The target was a DUF4864 domain-containing protein from Gammaproteobacteria.

Target sequence: MIDPRATAVLLVSLICSPLAAAEYARPSPDLPPEQVVQTQLDALKAGTDADLAVVYRFASPGNQRSTGPVGRFIDLIKGRFGMMVAHESAQLAPLFQNNDEAMQPVVLIDGDGQPHRFVWMLRRYELEGCKGCWLTDGVVPPEALFGPP

Starting antibody Fv, numbered sequentially along each chain: VH: DVQLQESGPSLVKPSQTLSLTCSVTGDSVTSGFWSWIRKFPGNRLEYMGYVLRSGFTYYNPSLKSRISITRDTSKNQYYLDLNSVTTEDTATYYCANPNFDYWGQGTLVTVSA VL: DIVLTQSPATLSVTPGNSVSLSCRASQSVETVVHWYQQKSHESPRLLIKYASQLVSGIPSRFSGSGSGTDFTLSINSVETEDFGMYFCQQQFLLELTFGGGTKLEIK

This is the structural model for those sequences.
């Protein structure tokens, strides 16, 4: 006589574990700066509010203070950076890192096929709960780095 | 008007560190990005690197292991350090402002034993 | 690594004639190419920004054109003060690079 309750317990255990891990990318000292940017690009491409909240999780404390809370941050992305949401493609150009600072250039093709250039400005932080984590201080077009026109 | 002036040694021995200063008047070194460029014998220009308003730096990959660009906001100066020089580092060194419409007059540095 | 190739390496011209200098990028840099003149014993001088925008104070005989990978600096009716080196530069991303230069000399 086979116990059907034992079978149901096994199925429940298998379902919960993989879905929880896949939905919530978080900063980690194991994530190099290129992967921090790629994770944000993947989230921007997916483009739901839940995905855009992932981008906020990778924003540095100073960035979050000026752009937060997360609801305001999502509205800012949809407004000022709307070309990034549901973009067609993005390619990472070579990253430049100097100690705890990194700049990741990205060439992005928006949903209308138009190219855009951005630089992710990243820093490695020593935060409680995430020591040695790369976080985003800001994202700017290259022209903003080189001064006003 | 913005003015830039390079200063430092004109002769450096191989294996030493080349250190140059750019003195800026008419603008702040914390405004925009500030650059070092050099011209080799034979008239080739090389972009060496920059320091941004935020303090982030960029270095030409061919120089990354040897170059450092820093600044002193109280003196309104920024600096070039190039380690382990060889005769191939003989060049005229320029500093330049963010829009490249103001350059220093250049300083020739010879690397010779 | 974006390489800029300038041609010709040397261009001899009689004053009063017109010339065109070529700059080709190894990949698209859109319109983010700038042109400089450097005369003997002088610092470089910015002539053209963003491929075609003439810098204030530069004579109107200078003009620029191009996009993507192929760029041209034109000088109509070359004057004796125009002889020297000409460089293109790209500023597409983080790495700024110069072309090898074209020497403009009197024929």
């Amino acid at each position: 006589m086979i116990d059907p309750r034992a079978t149901a317990v096994l199925l429940v255990s298998l379902i919960c574990s993989p879905l929880a891990a896949a939905e919530y990318a978080r900063p980690s000292p194991d994530l190099p700066p290129e992967q921090v940017v790629q994770t944000q690009l993947d989230a921007l491409k997916a483009g739901t509010d839940a995905d855009l909240a992932v981008v906020y999780r990778f924003a540095s404390p100073g960035n979050q203070r000026s752009t937060g809370p997360v609801g305001r941050f999502i509205d800012l992305i949809k407004g000022r950076f709307g070309m990034m949401v549901a973009h067609e493609s993005a390619q990472l150009a070579p990253l430049f890192q100097n100690n705890d600072e990194a700049m990741q250039p990205v060439v992005l093709i928006d949903g209308d096929g138009q190219p855009h250039r951005f630089v992710w400005m990243l820093r490695r932080y020593e935060l409680e709960g995430c020591k040695g984590c790369w976080l985003t201080d800001g994202v700017v077009p290259p022209e903003a780095l080189f001064g006003p026109p | 008007d913005v003015q830039l002036q390079e200063s430092g040694p004109s002769l450096v021995k191989p294996s030493q560190t080349l250190s140059l200063t750019c003195s800026v008047t008419g603008d702040s070194v914390t405004s925009g990005f500030w650059s070092w460029i050099r011209k080799f014998p034979g008239n080739r220009l090389e972009y060496m690197g920059y320091v941004l308003r935020s303090g982030f730096t960029y270095y030409n990959p061919s120089l990354k292991s040897r170059i450092s660009i820093t600044r002193d906001t109280s003196k309104n100066q920024y600096y070039l350090d190039l380690n382990s020089v060889t005769t191939e580092d003989t060049a005229t060194y320029y500093c330049a402002n963010p829009n490249f419409d103001y350059w220093g007059q250049g300083t020739l540095v010879t690397v010779s034993a | 690594d974006i390489v800029l190739t300038q041609s010709p390496a040397t261009l001899s011209v009689t004053p009063g004639n017109s010339v065109s200098l070529s700059c080709r990028a190894s990949q698209s840099v859109e319109t983010v190419v700038h042109w400089y003149q450097q005369k003997s014993h002088e610092s470089p001088r910015l002539l053209i920004k963003y491929a075609s925008q003439l810098v204030s104070g530069i004579p109107s005989r200078f003009s620029g054109s191009g996009s993507g990978t192929d760029f041209t600096l034109s000088i109509n009716s070359v004057e004796t003060e125009d002889f020297g080196m000409y460089f293109c530069q790209q500023q597409f991303l983080l790495e700024l690079t110069f072309g090898g230069g074209t020497k403009l000399e009197i024929k």

Nothing was measured in the lab, so every structure and outcome here is a computational prediction.

Round 1 tried heavy L52R + light L94D, and predicted affinity fell sharply. Heavy L52, in CDR-H2, had rested against target L145, while light L94, in CDR-L3, lay among target M103, P105 and V119. The variant could not be placed reliably, but putting charges against such greasy surfaces probably carried a steep desolvation cost.

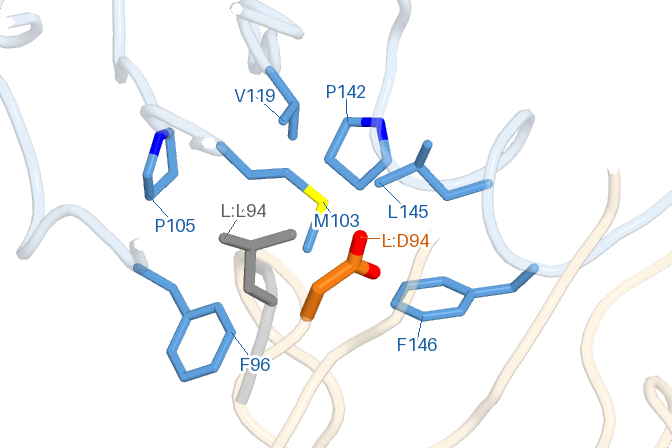
Light L94D laid onto the earlier pose near target M103, P105 and V119, with the old side chain gray, the new one orange and target residues blue. The close-ups each come from a single predicted structure, whose polar contacts are dashed; the text follows the consensus of the predictions, so the two can differ.

In round 2, heavy Y59D + light L93G also brought a large fall in predicted affinity. Heavy Y59 had touched target F96, and light L93 had leaned on target P105 and R117. No trustworthy pose emerged. Aspartate is a poor partner for an aromatic face, and glycine removes the side chain while loosening the loop, so either could have hurt.

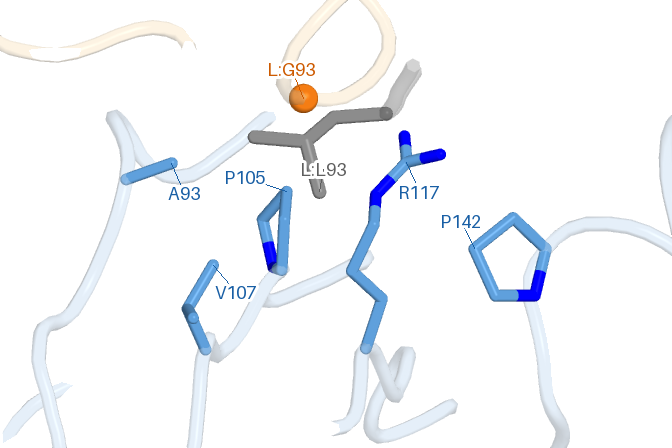
Light L93G near target P105, V107 and R117.

Round 3 combined heavy L52F + Y58D + Y59G with light L93F, and predicted affinity dropped steeply. Heavy F52 added target M121 to its L145 contact, and light F93 traded target R117 for A93, V106 and V107. However, heavy D58 lost target M103 and heavy G59 lost target F96. The pose shifted and heavy Y50 left target F146, suggesting that the new contacts came at the expense of the original fit.

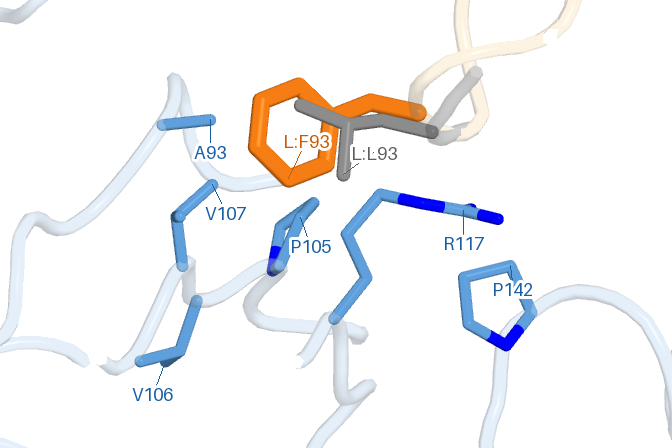
Light L93F beside target A93, P105, V106 and V107.

With heavy T57W + Y58M + P98Y and light F92E in round 4, predicted affinity again fell a long way. Light E92 formed a salt bridge with target R117 but lost the backbone hydrogen bond that phenylalanine had made there. Heavy W57 gave up a hydrogen bond to target N98, heavy M58 lost target M103, and heavy Y98 gained fuller contact with target F146. The lost hydrogen bonds may have outweighed the gains.

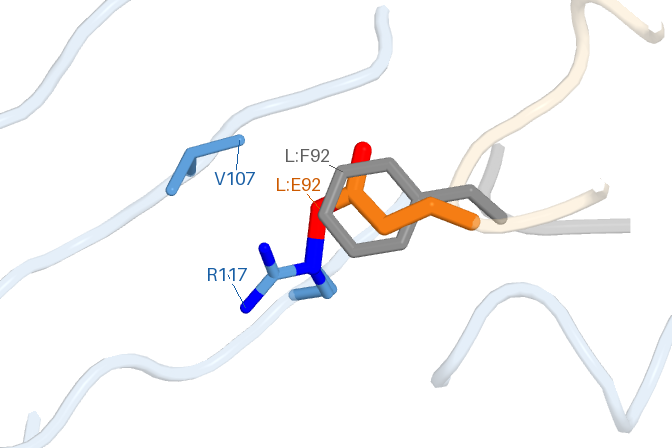
Light F92E with target V107 and R117.

Round 5, heavy S54Y with light F92V + L93W + L96V, lowered predicted affinity. Heavy Y54 gained a backbone hydrogen bond to target R123, and light W93 spread across the target from A93 to P142. Meanwhile, light V92 kept its backbone bond to target R117 but stopped lying against it, and light V96 no longer reached target F146. Shortening those two side chains may have cost more than the tryptophan supplied.

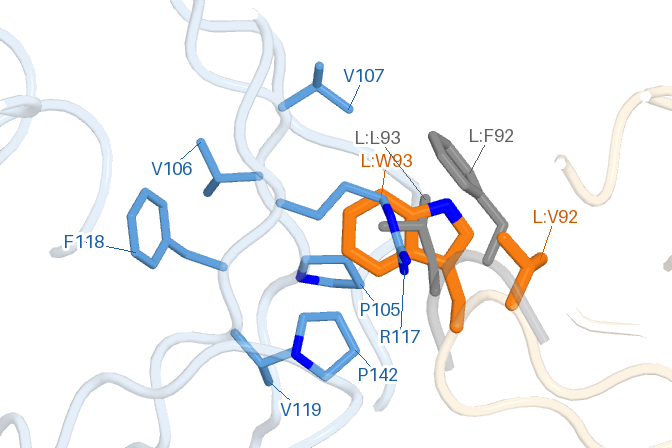
Light L93W + F92V near target P105, V107, R117 and V119.

Heavy Y50Q + light L93V, in round 6, sent predicted affinity far down. There was no dependable pose to inspect. Heavy Y50 had met target F146 ring to ring, which a polar glutamine cannot reproduce, and the shorter valine at light 93 may have fallen short of target P105 and R117.

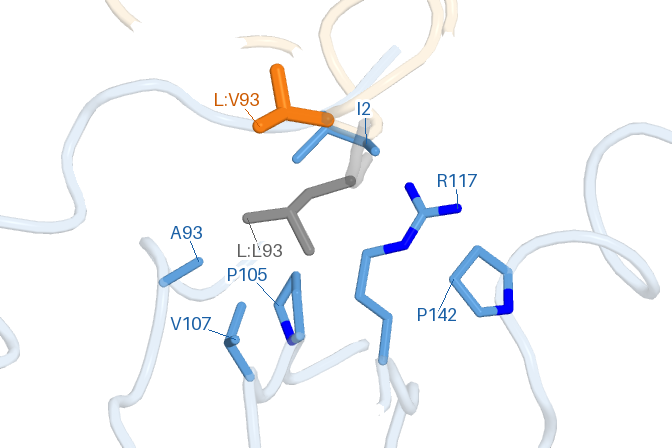
Light L93V near target P105, V107 and R117.

Round 7 made heavy F33A + N99R, and predicted affinity rose. In CDR-H1, heavy A33 still touched target F146 despite losing its ring. In CDR-H3, heavy N99 had only grazed target P148, whereas arginine hydrogen bonded to that residue's backbone. A long donor suits exposed loop carbonyls, and alanine may have eased crowding around target F146, though neither was tested alone. Both entered the working design.

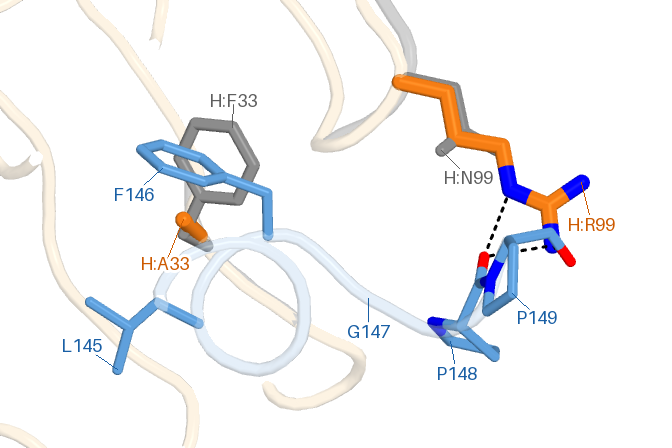
Heavy F33A + N99R beside target F146, G147 and P148.

For round 8, the mutations were heavy Y59W + light L93P, and predicted affinity fell heavily. Heavy W59 kept target F96 and added N98. Light P93 held only target P105, losing V107 and R117, and neighboring light F92 lost its backbone hydrogen bond to target R117. Proline may have bent CDR-L3 out of its binding shape.

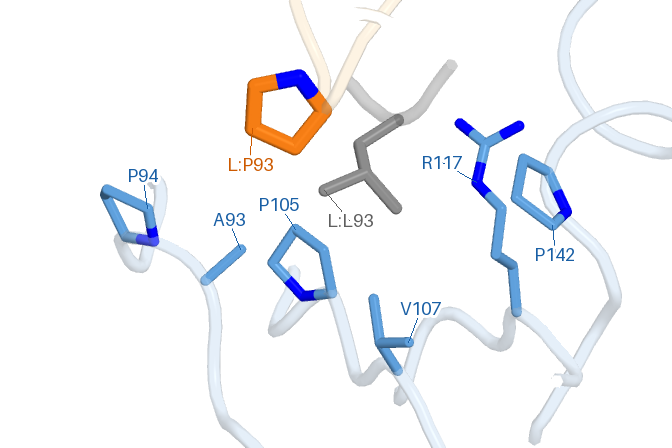
Light L93P near target P105, V107 and R117.

Round 9 introduced heavy Y58I + P98V with light V55M + F92W, which raised predicted affinity. Light W92 preserved both the contact and the backbone bond with target R117 while also reaching V107, plausibly thanks to its broader ring. Heavy I58 kept target F96 but lost M103, heavy V98 stayed against target F146, and light 55 remained off the interface. Heavy F56 moved from target M121 and L122 toward F96 and Q97. The credit could not be divided, and all four joined the working design.

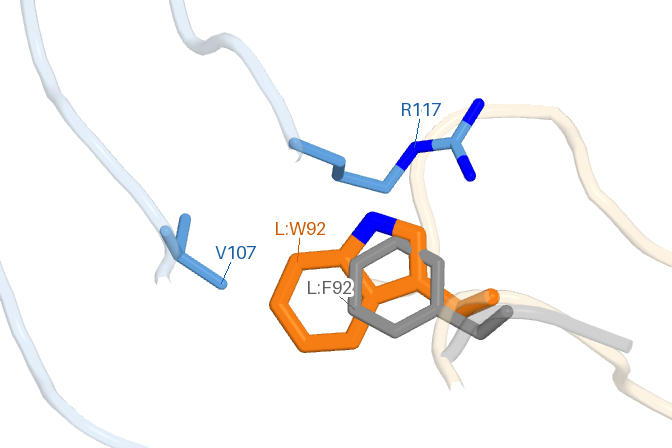
Light F92W with target V107 and R117.

After heavy G32R + light E95H in round 10, predicted affinity was essentially unchanged. Heavy R32 only brushed target P148 and P149, where glycine had made no lasting contact, and light H95 drew back from target F96. Heavy R99 lost a hydrogen bond to the target E143 backbone but gained contact with F146, while light E30 lost its salt bridge to target R117. These changes may have balanced out, and the working design stayed as it was.

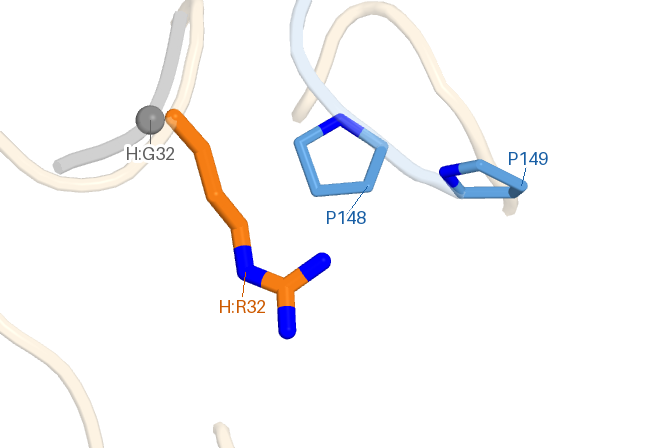
Heavy G32R near target P148 and P149.

Round 11 put together heavy R53I + F56Y and light L93W + L94S, and the fall in predicted affinity was large. The complex could not be modelled with confidence. Previously, heavy R53 had touched target G147, heavy F56 had covered the target's F96 to M103 stretch, and light L93 and L94 had shared target P105. A small polar serine at light 94 probably left hydrophobic surface uncovered, although the other mutations could also have contributed.

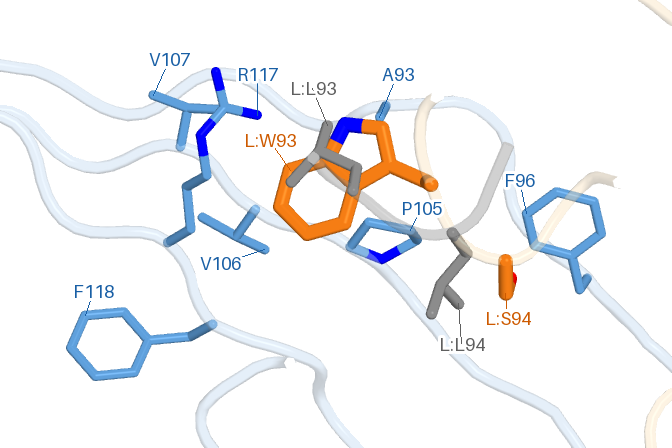
Light L93W + L94S near target F96, P105, V107 and R117.

Predicted affinity went down in round 12, with heavy F56L + I58V. Heavy V58 still met target F96. Heavy L56 retained target N98, E101 and M103 but lost F96, Q97 and A102. Both replacements were hydrophobic but smaller, and the contacts suggested that leucine could not cover these strands as a flat ring did.

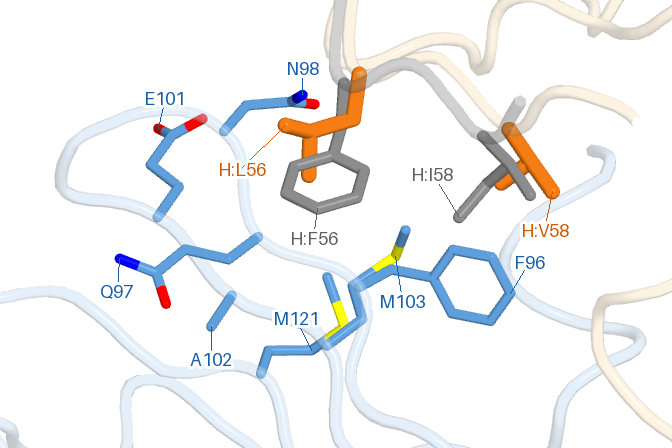
Heavy F56L + I58V beside target F96, N98, E101 and M103.

Round 13 tested heavy Y50I with light E30Y + Y50V + L93I, and predicted affinity declined. Heavy I50 lost target F146, and light Y30 kept target P115 but could not form the salt bridge to R117. Light V50 lost a faint contact with target E143. Light I93 exchanged target P105, V107 and R117 for A93, hinting that branching mattered even between isomers, though any of these losses could have been responsible.

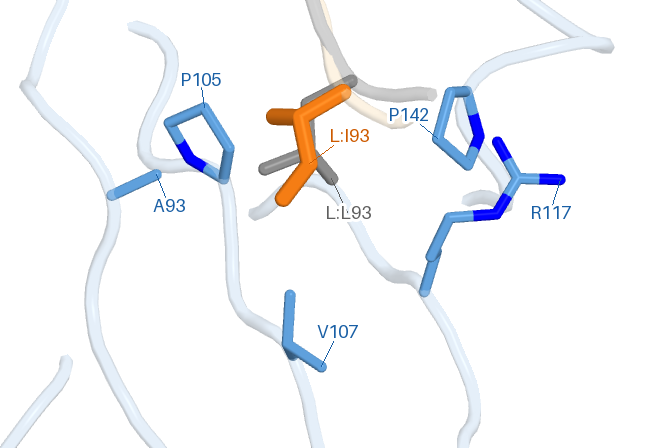
Light L93I near target A93, P105, V107 and R117.

In round 14, light L93W + L94W cut predicted affinity severely. Both tryptophans kept the leucines' contacts and added more, with light W93 reaching target A93, V106, V119 and P142, and light W94 reaching target L145. Yet light E30 lost its salt bridge to target R117, and light W92 lost target V107. The contacts alone did not explain so large a fall, but two bulky rings may have crowded the loop.

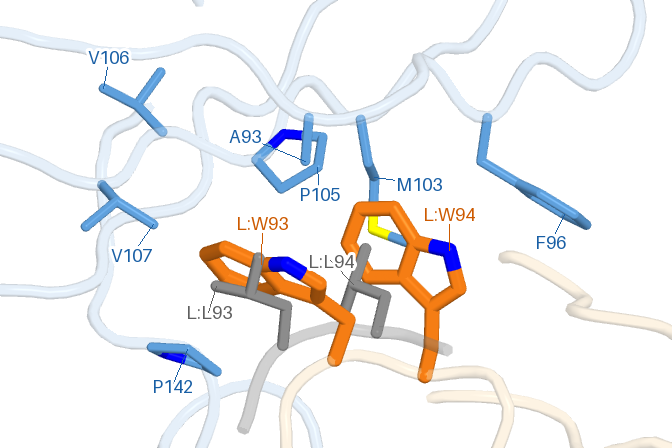
Light L93W + L94W among target F96, M103, P105 and V107.

Heavy R99F + light V29F, in round 15, reduced predicted affinity. Heavy F99 lay along target F146 to P149, but could not replace arginine's hydrogen bonds to the backbone of target E143 and G147. Light 29 made no lasting target contact in either form, yet light W92 lost its hold on target R117, possibly an indirect effect of the added bulk. Either loss could have explained the result.

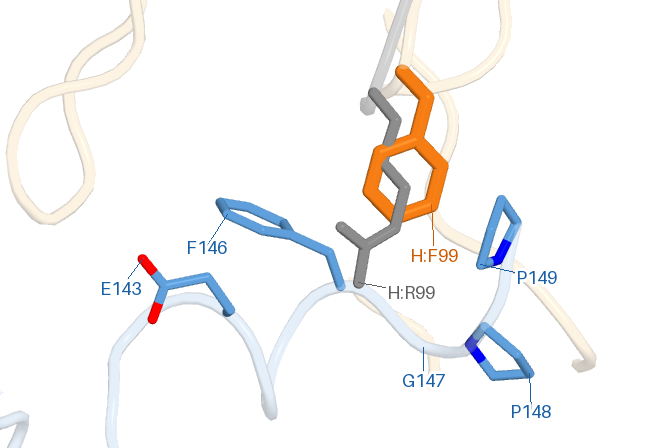
Heavy R99F beside target E143, F146, G147 and P149.

The best design overall came from round 9 and carried heavy F33A + Y58I + P98V + N99R with light V55M + F92W. Its modelled interface was confident, and its predicted affinity exceeded that of the start.

Final sequence: VH: DVQLQESGPSLVKPSQTLSLTCSVTGDSVTSGAWSWIRKFPGNRLEYMGYVLRSGFTIYNPSLKSRISITRDTSKNQYYLDLNSVTTEDTATYYCANVRFDYWGQGTLVTVSA VL: DIVLTQSPATLSVTPGNSVSLSCRASQSVETVVHWYQQKSHESPRLLIKYASQLMSGIPSRFSGSGSGTDFTLSINSVETEDFGMYFCQQQWLLELTFGGGTKLEIK

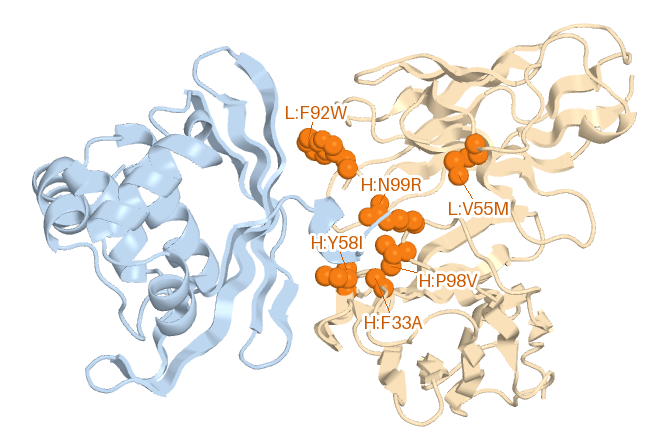
The whole final complex, with the target pale blue, the binder pale orange and side chains that differ from the start as orange spheres.

Taken together, the predictions favored well-fitted hydrophobic side chains supported by a few polar anchors, although mutations always came in groups and individual preferences remained inferences. On the target's strands, they favored leucines at light 93 and 94 over P105 and its neighbors, and phenylalanine at heavy 56 with isoleucine at heavy 58 around F96. Target F146 was best served by heavy A33, Y50, L52 and V98, together with light Q91.

The favored anchors were a large aromatic at light 92 with its backbone bond to target R117, an acid at light 30 facing the same arginine, heavy T57 bonding to target N98, and heavy R99 donating hydrogen bonds to the target backbone at E143 and G147. The predictions argued against charged or small polar residues on the hydrophobic patches, losing the ring at heavy 50 or 56, and trading hydrogen bonds for bulk. Every variant that replaced light L93 or L94 had lower predicted affinity, even those that touched more of the target.